# Side-chain requirements of a minibinder against an Actinomyces FHA domain-containing protein

The target is an FHA domain-containing protein from Actinomyces.

Target sequence: MTPAMLAQLHETQGDNGATVMRHTPNLPAMPTGFLIYAGSAPIEVVRDVVIGRDPDARALTGRPQATVLRVPSPAVEISRSHCAVMTTAPGIWSLMDLGSANGTILRHPDGTRDEVPPMLTMALSDGDRIDLGEGVTVEFRLR

Starting minibinder: MTFFVDAGYLAAFVSENRKQGYRVYISVEVVELDGKDYYEYLVLVYDKKTKERYLFRFYIEIQ

Structure prediction before any mutation:
Amino acid sequence: MTPAMLAQLHETQGDNGATVMRHTPNLPAMPTGFLIYAGSAPIEVVRDVVIGRDPDARALTGRPQATVLRVPSPAVEISRSHCAVMTTAPGIWSLMDLGSANGTILRHPDGTRDEVPPMLTMALSDGDRIDLGEGVTVEFRLR
Amino acid sequence: MTFFVDAGYLAAFVSENRKQGYRVYISVEVVELDGKDYYEYLVLVYDKKTKERYLFRFYIEIQ
């Protein structure tokens, strides 16, 4: 199976002679991303969010200061700055494990899961659940 | 493959591939091409079943 290509692209010649695929139709408004933890009110993700036991808003080197989402870790198995949800592009959020001691699992609505490799960014989709361990999950939703 | 797109296309591309069950890795940097600044997105689409990898390079002009 090959990755999906959207039917709305068309090929044009770029200024430097390169092959160019351009998106031409009118687009709907970009979605809004939210984090949901412990049944609380959704938190709109408008800038990066560092999640952990004692998260550091500056844990993402070379990026603007993040907001933080503090989660409980009675067994101290969740790292201080465990993972981050990043504003990667308009309409795109991604997850990065920040070198956590015990890892991060991304659980998808269809029941599958991915281990999140440290320091690589994985795109999030609606309904993904970020599992930090100790029963701590943070849900990502699109509106 | 190399594509010049707008943000809406990139978001839809990522969303559709995630929906189809692909793992998607994405990174961004700023580059200059012919005197204009672009966001260069490297998007790796990975099929967990076949272990096939598909690398896409998307450019979005910085206004």
């Amino acid at each position: 199976m090959t990755p999906a290509m959207l039917a709305q692209l068309h090929e044009t010649q770029g200024d430097n002679g390169a092959t160019v695929m351009r998106h031409t139709p009118n687009l709907p408004a970009m979605p809004t991303g939210f984090l949901i933890y412990a049944g609380s009110a959704p938190i709109e993700v408008v800038r990066d969010v560092v999640i952990g036991r004692d998260p550091d808003a500056r844990a993402l080197t070379g990026r603007p200061q993040a907001t933080v989402l503090r989660v409980p870790s009675p067994a101290v198995e969740i790292s201080r700055s465990h993972c981050a949800v990043m504003t990667t592009a308009p309409g795109i959020w991604s997850l990065m494990d920040l070198g956590s001691a015990n890892g991060t699992i991304l659980r998808h609505p269809d029941g599958t899961r991915d281990e999140v490799p440290p320091m690589l960014t994985m795109a999030l989709s609606d309904g993904d659940r970020i599992d930090l361990g100790e029963g701590v999950t943070v849900e990502f939703r699109l509106r | 493959m190399t594509f010049f797109v707008d943000a809406g296309y990139l978001a839809a591309f990522v969303s559709e591939n995630r929906k189809q069950g692909y793992r998607v890795y994405i990174s961004v940097e700023v580059v200059e091409l012919d005197g204009k600044d672009y966001y260069e997105y490297l998007v790796l689409v990975y099929d967990k079943k076949t272990k096939e990898r598909y690398l896409f390079r998307f450019y979005i002009e910085i206004q």

All structures and binding effects described here, however plausible, come from computation and have not been measured.

## The first two strands and the helix

The first trial combines T2K, in the binder's first strand, with Q20M, in its helix, and the predicted effect is neutral. Binder Thr2 only grazes target Thr19, as does the lysine, while the faint contact of Gln20 with target Ala4 disappears with methionine. Both positions appear peripheral. The starting design remains the parent, the design against which each new trial is compared.

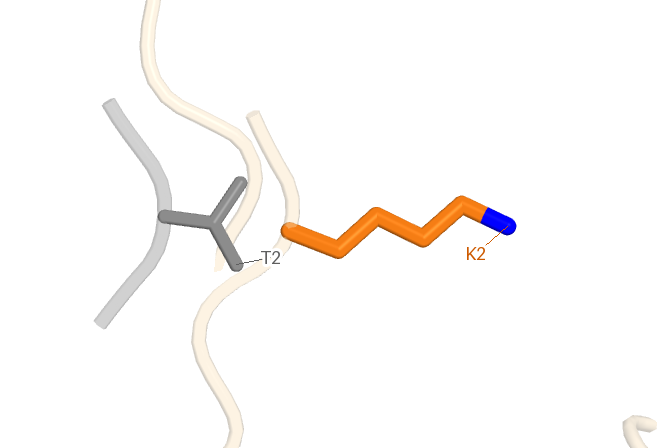
Close-up of T2K, with no target residue near enough to draw; in the close-ups, old side chains are gray, new ones orange and target residues blue. In every panel, a dashed line is a polar contact in that particular model; a bond that most other predictions lack is treated as absent in the text.

Trial 2 introduces L10K into the helix, with a strongly negative predicted effect. Binder Leu10 rests against target Ile92, whereas the lysine variant cannot be placed reliably on the target. A charged amine is probably a poor substitute at this hydrophobic contact.

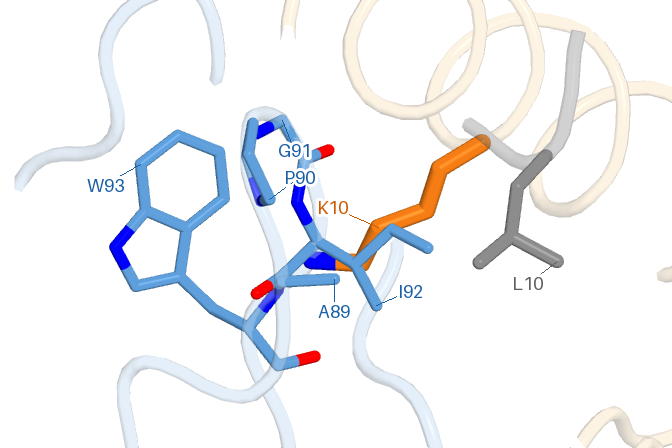
L10K overlaid on the parent's pose, near target Pro90, Gly91 and Ile92.

In trial 3, Y25V and I26Q alter the second strand, and the predicted effect is again strongly negative. Binder Tyr25 covers target Pro117, Leu120 and Met122. Ile26 lies against target Thr88 and Ile92 while its backbone hydrogen-bonds to Thr121. The variant has no dependable binding geometry. Shrinking one side chain and making the other polar could each weaken the packing, but their shares cannot be separated.

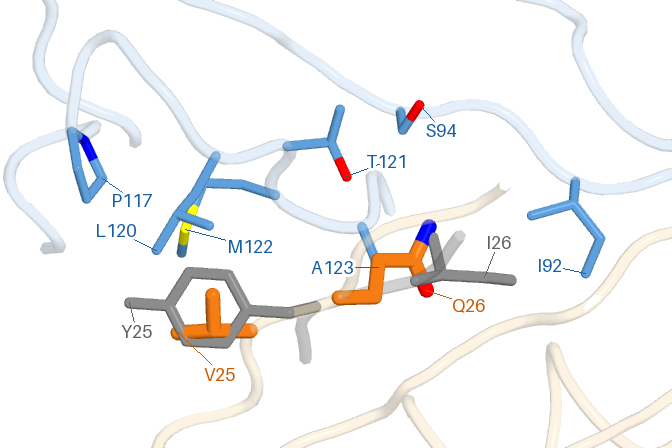
Y25V and I26Q, with target Ile92, Pro117, Leu120, Thr121 and Met122.

Trial 4 makes the mutation L10I, whose predicted effect is large and negative. No credible complex emerges to preserve the contact of binder Leu10 with target Ile92, so hydrophobicity alone is evidently insufficient. Isoleucine branches closer to the backbone and suits a helix less well than leucine, which may spoil either the fit or the local fold.

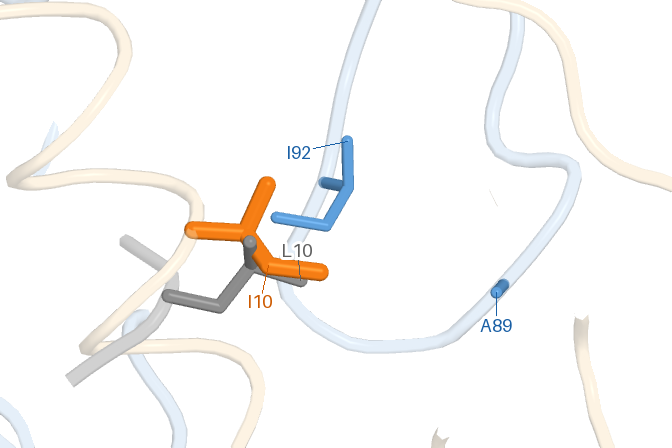
L10I beside target Ala89 and Ile92.

## The first loop and the ends of the helix

For D6L, in trial 5, the predicted effect is negative. Binder Asp6, in the loop before the helix, hydrogen-bonds to target His23. Leucine cannot make that side-chain bond and only brushes target Leu9. The binder moves, gaining contacts with target Leu27 and Pro90, while its Phe3 leaves target Met5 and Met21 and its Phe4 leaves Val20. The aspartate may help position this end of the binder.

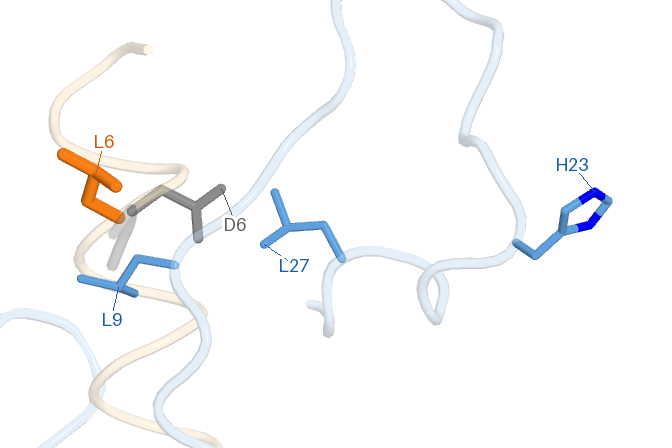
D6L with target Leu9, His23 and Leu27.

Trial 6 places R18A near the end of the helix, and the predicted effect is positive. Binder Arg18 hydrogen-bonds to target His108, Ser125 and the backbone of Ala123, and forms a salt bridge with Asp128. Alanine keeps only a slight touch on Ser125. Elsewhere, binder Tyr9 gains contact with target Met21, Tyr41 with Thr88, and Arg23 bonds to Thr112, although other contacts lapse.

The lost bonds do not explain the improvement. Possibly they fail to repay the cost of immobilising a long, charged side chain and removing its water. R18A is carried forward into the new parent.

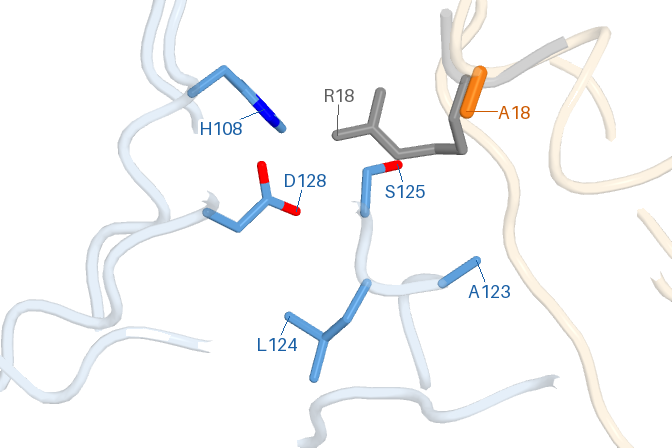
R18A with target His108, Ala123, Ser125 and Asp128.

Trial 7 pairs D6F with Y9M, giving a strongly negative predicted effect. In the current parent, binder Asp6 meets target Arg22 and bonds to the backbone of His23, and Tyr9 lies against target Leu9 and Met21. Phenylalanine merely skims target Gly17, and methionine finds no lasting partner. The binder is displaced, and Phe4 loses its backbone bond to target Met21. Both hydrophobic replacements of Asp6 thus accompany a changed pose, although losing the tyrosine ring may also contribute here.

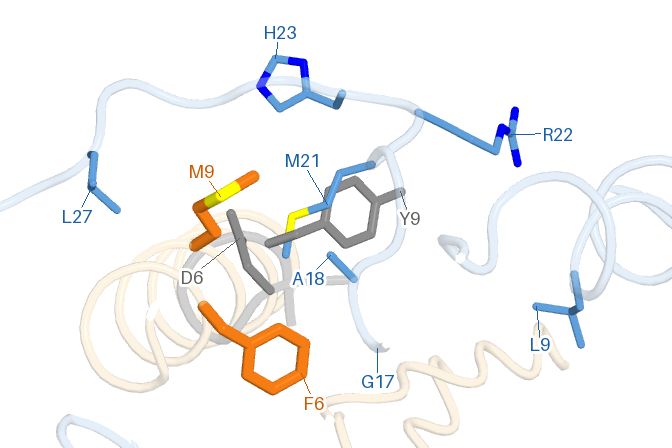
D6F and Y9M, with target Leu9, Gly17, Met21, Arg22 and His23.

## The helix face and the adjoining strands

Trial 8 makes two helix mutations, A11L and A18L, and their predicted effect is large and positive. Binder Ala11 touches target Met30, Gly91 and Ile92, and the leucine retains Met30 and Gly91. Leu18 reaches target Ala123, where alanine had only a marginal contact with Ser125, and binder Arg23 regains its packing against target Met122. The larger side chains plausibly bury more nonpolar surface while still suiting a helix, but this trial cannot credit either alone. Both leucines enter the parent.

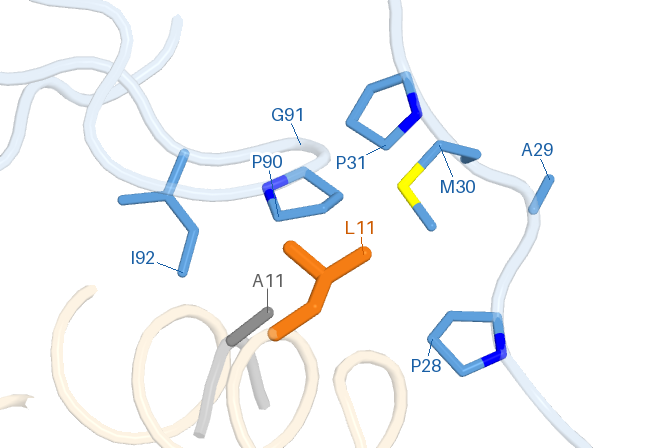
A11L with target Met30, Pro90, Gly91 and Ile92.

With L10R and L18M, in trial 9, the predicted effect is strongly negative. The parent sets Leu10 against target Ile92 and Leu18 against Ala123, but the variant yields no trustworthy arrangement. Given the result for lysine, the charge at position 10 is the likelier cause, though the methionine's role is unresolved.

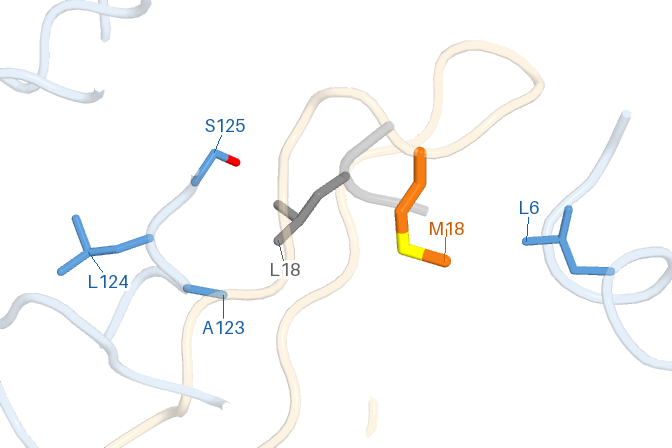
L18M overlaid on the parent's pose, near target Ala123, Leu124 and Ser125.

Trial 10 reverses a charge on the helix with E16K, and the predicted effect is negligible. Binder Glu16 lies against target Leu6, and the lysine meets neighbouring Met5 instead. Neither forms a salt bridge with the target, which may be why the sign of the charge matters so little.

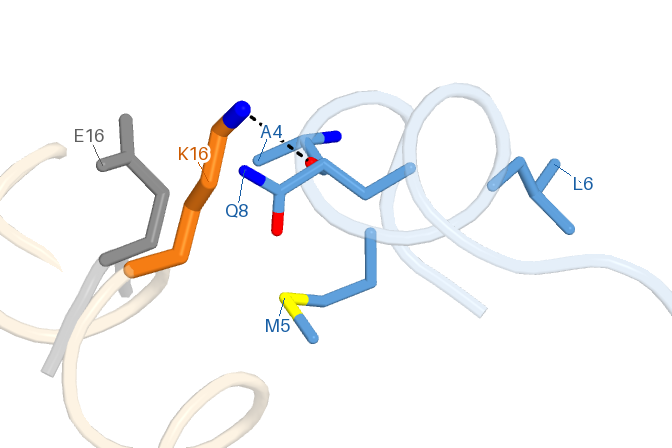
E16K with target Met5 and Leu6.

L18N and Y41W together make up trial 11, for which the predicted effect is strongly negative. Binder Leu18 contacts target Ala123, while Tyr41, in the third strand, lies against target Thr88 and Ala89 and bonds to the Thr88 backbone. The variant's position on the target is left uncertain. Tryptophan is bulkier and lacks tyrosine's hydroxyl, and asparagine is short and a poor helix former, so either could be responsible.

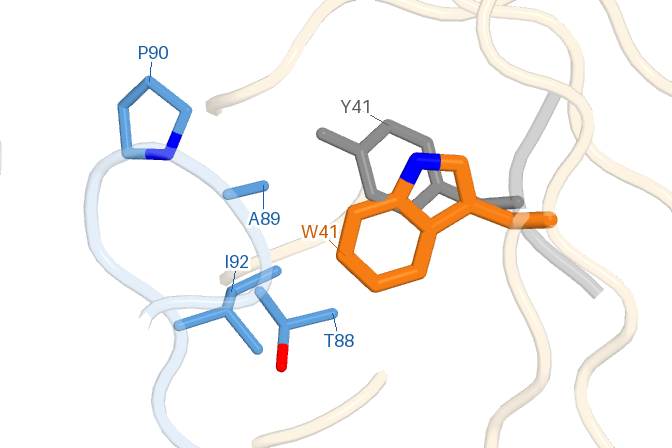
Y41W with target Thr88, Ala89, Pro90 and Ile92.

Trial 12 combines L18R with R23P and has a large negative predicted effect. The restored Arg18 bonds to target His108 and Ser125 and still meets Ala123. At the start of the second strand, binder Arg23 had a salt bridge with target Asp114, a hydrogen bond to Thr112 and packing against Met122, whereas proline keeps only glancing contacts with Asp114 and Met122. Proline may also distort the strand. Arginine at position 18 was already less favourable than alanine, however, so both mutations may contribute.

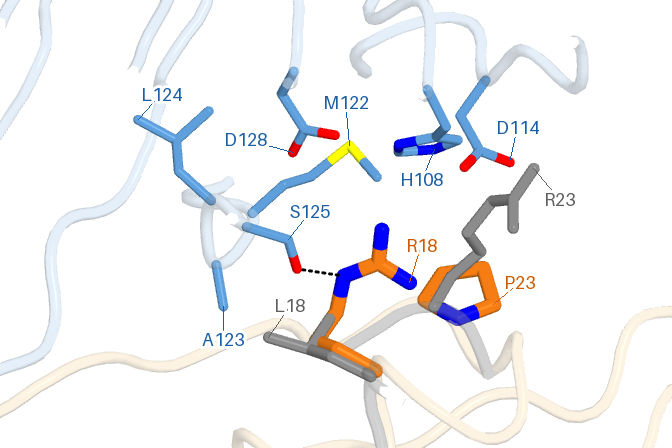
L18R and R23P, with target His108, Asp114, Met122, Ala123 and Ser125.

## Contacts with the target's N-terminal segment

In trial 13, Y22K changes the loop after the helix, and the predicted effect is neutral. The ring of binder Tyr22 rests on target Pro3, while lysine has no persistent contact. The binder settles somewhat differently, and its Thr2 gains a backbone bond to target Thr19. The ring appears dispensable, perhaps because the new bond compensates.

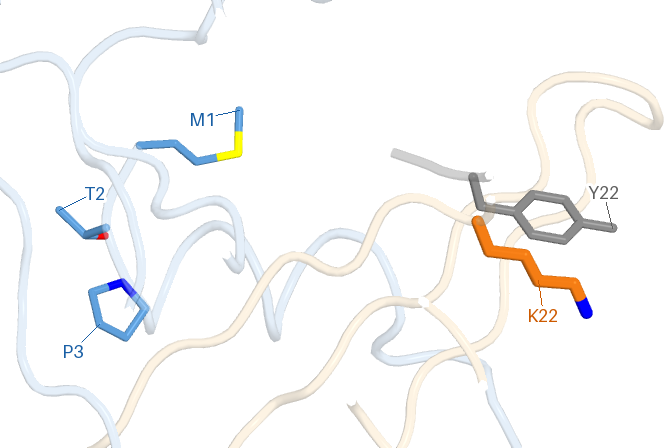
Y22K with target Met1, Thr2 and Pro3.

Trial 14 joins F3Y to E16K, with no appreciable predicted effect. In the first strand, tyrosine keeps the contacts of binder Phe3 with target Thr19 and Met21, suggesting that there is room for a hydroxyl on the ring. Lys16 gives up the glutamate's contact with target Leu6 and finds no regular replacement, consistent with a minor role for that position.

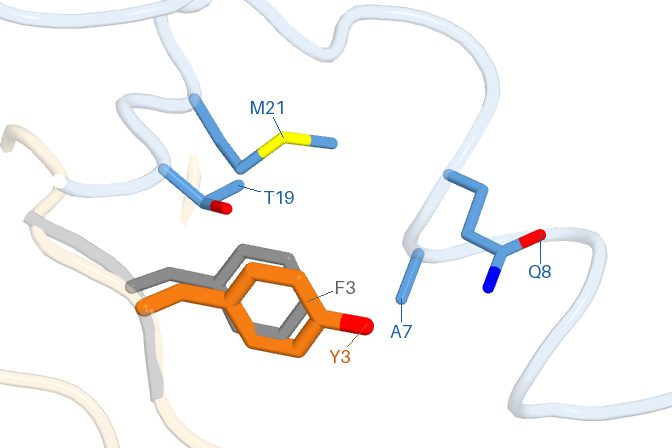
F3Y with target Thr19 and Met21.

## The surfaces around target Ile92 and Ala123

The helix mutation V14Y, in trial 15, has a strongly negative predicted effect. Binder Val14 contacts target Ile92. Tyrosine keeps that contact, reaches Ala123 and bonds to the backbone of Leu124. However, binder Leu18 loses target Ala123, and Tyr41 loses its bond to the target Thr88 backbone. The ring probably crowds a space sized for valine, gaining its own contacts at its neighbours' expense.

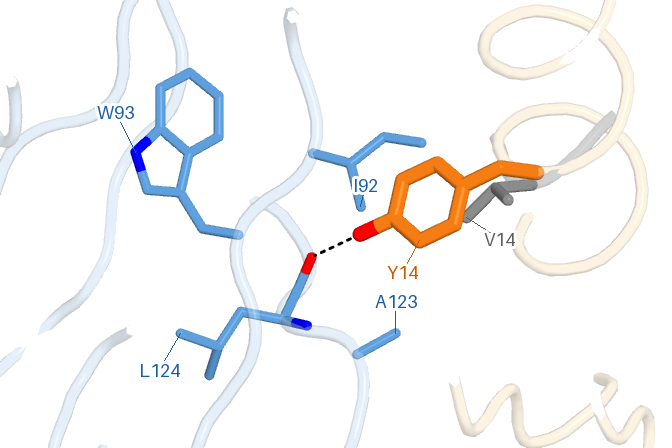
V14Y with target Ile92, Ala123 and Leu124.

Trial 16 makes the mutation L18Q, and the predicted effect is neutral. Glutamine exchanges the leucine's packing against target Ala123 for hydrogen bonds to the Ala123 backbone and to Ser125. This site apparently accepts either nonpolar or uncharged polar contacts. The result also suggests that the gain in trial 8 does not depend specifically on leucine at binder position 18.

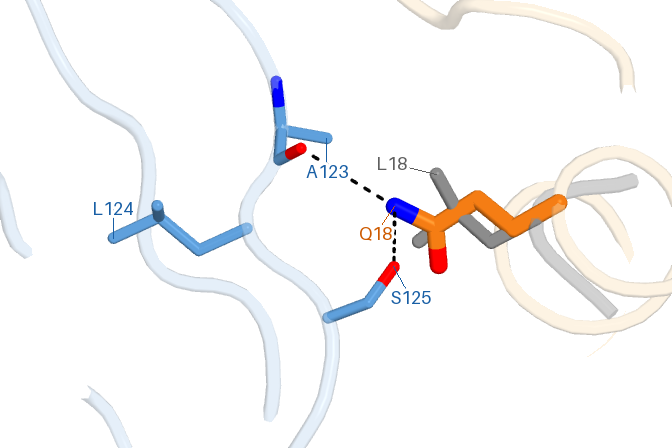
L18Q with target Ala123, Leu124 and Ser125.

For L10Q with L18M, in trial 17, the predicted effect is large and negative. No reliable complex is obtained in place of the parent's leucine contacts with target Ile92 and Ala123. Methionine is again not isolated, but binder position 18 accepts both leucine and glutamine, whereas every variant lacking Leu10 fares badly. The polar amide at position 10 is therefore the stronger suspect.

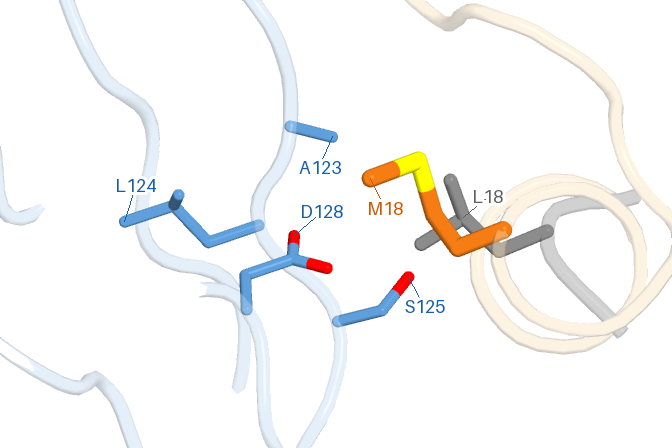
L18M overlaid on the parent's pose, near target Ala123, Ser125 and Asp128.

Trial 18 introduces Y25L into the second strand, leaving predicted binding essentially unchanged. Leucine loses the contact of binder Tyr25 with target Pro117 but keeps Leu120 and Met122. A sizeable aliphatic side chain seems sufficient for this hydrophobic patch. This points towards I26Q as the problem in trial 3, although valine may simply be too short at position 25.

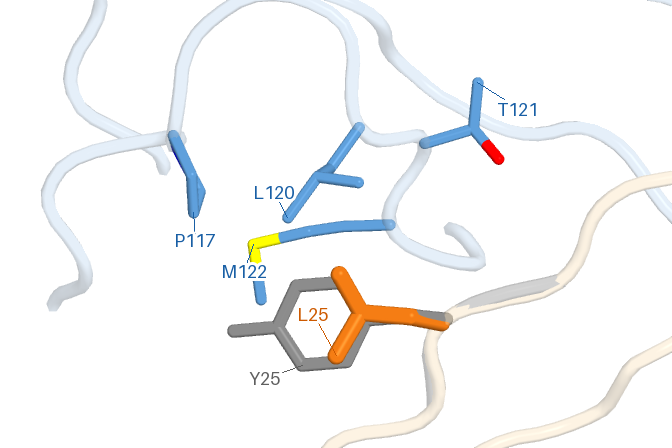
Y25L with target Pro117, Leu120 and Met122.

In trial 19, L11T and K48D give a strongly negative predicted effect. Threonine retains the contacts of binder Leu11 with target Met30 and Gly91 and adds a bond to the Pro90 backbone, but it is smaller and less suited to a helix. Binder Lys48, in a loop, forms a salt bridge with target Asp114 and bonds to the backbone of Arg113. Aspartate loses both and may be repelled by Asp114. Either mutation could account for the decline.

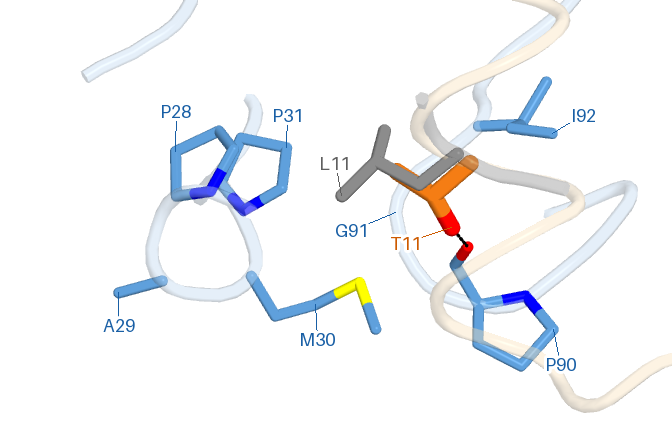
L11T with target Met30, Pro90 and Gly91.

## What the target asks of a binder

The best design overall is the one from trial 8, which differs from the start by A11L and R18L, the latter reached through alanine. Its interface is modelled with confidence, and its predicted binding is much better than that of the starting design.

Final minibinder: MTFFVDAGYLLAFVSENLKQGYRVYISVEVVELDGKDYYEYLVLVYDKKTKERYLFRFYIEIQ

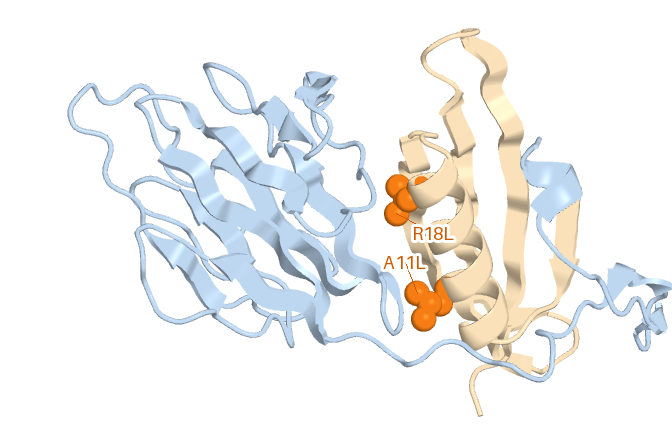
The final complex, with the target pale blue, the binder pale orange and the side chains that differ from the start as orange spheres.

The predictions favour a closely fitted hydrophobic helix face against target Ile92. Binder position 10 needs leucine, with even isoleucine disfavoured, and position 14 suits compact valine far better than tyrosine. Leucine is the best-supported choice at position 11, beside target Met30 and Gly91, though it was never tested alone. At position 18, near target Ala123 and Ser125, leucine and glutamine serve about equally, while arginine is disfavoured despite its hydrogen bonds.

The modelled strands attach through backbone bonds, from binder Phe4 to target Thr19 and Met21, from Val24 to Ala123 and from Ile26 to Thr121. Beside these, binder position 3 takes phenylalanine or tyrosine, and position 25 takes tyrosine or leucine over target Leu120 and Met122. The predictions favour keeping binder Asp6 near target His23. On the weaker evidence of paired mutations, they also favour keeping Tyr9, Ile26 and Tyr41, together with the positive charges of Arg23 and Lys48 beside target Asp114. Binder positions 2, 16, 20 and 22 tolerate the changes tried.

The changes to avoid, by these predictions, are any of the tested replacements of Leu10, a bulky ring at position 14 and a hydrophobic residue at position 6, and probably also proline at position 23 and an acidic residue facing target Asp114.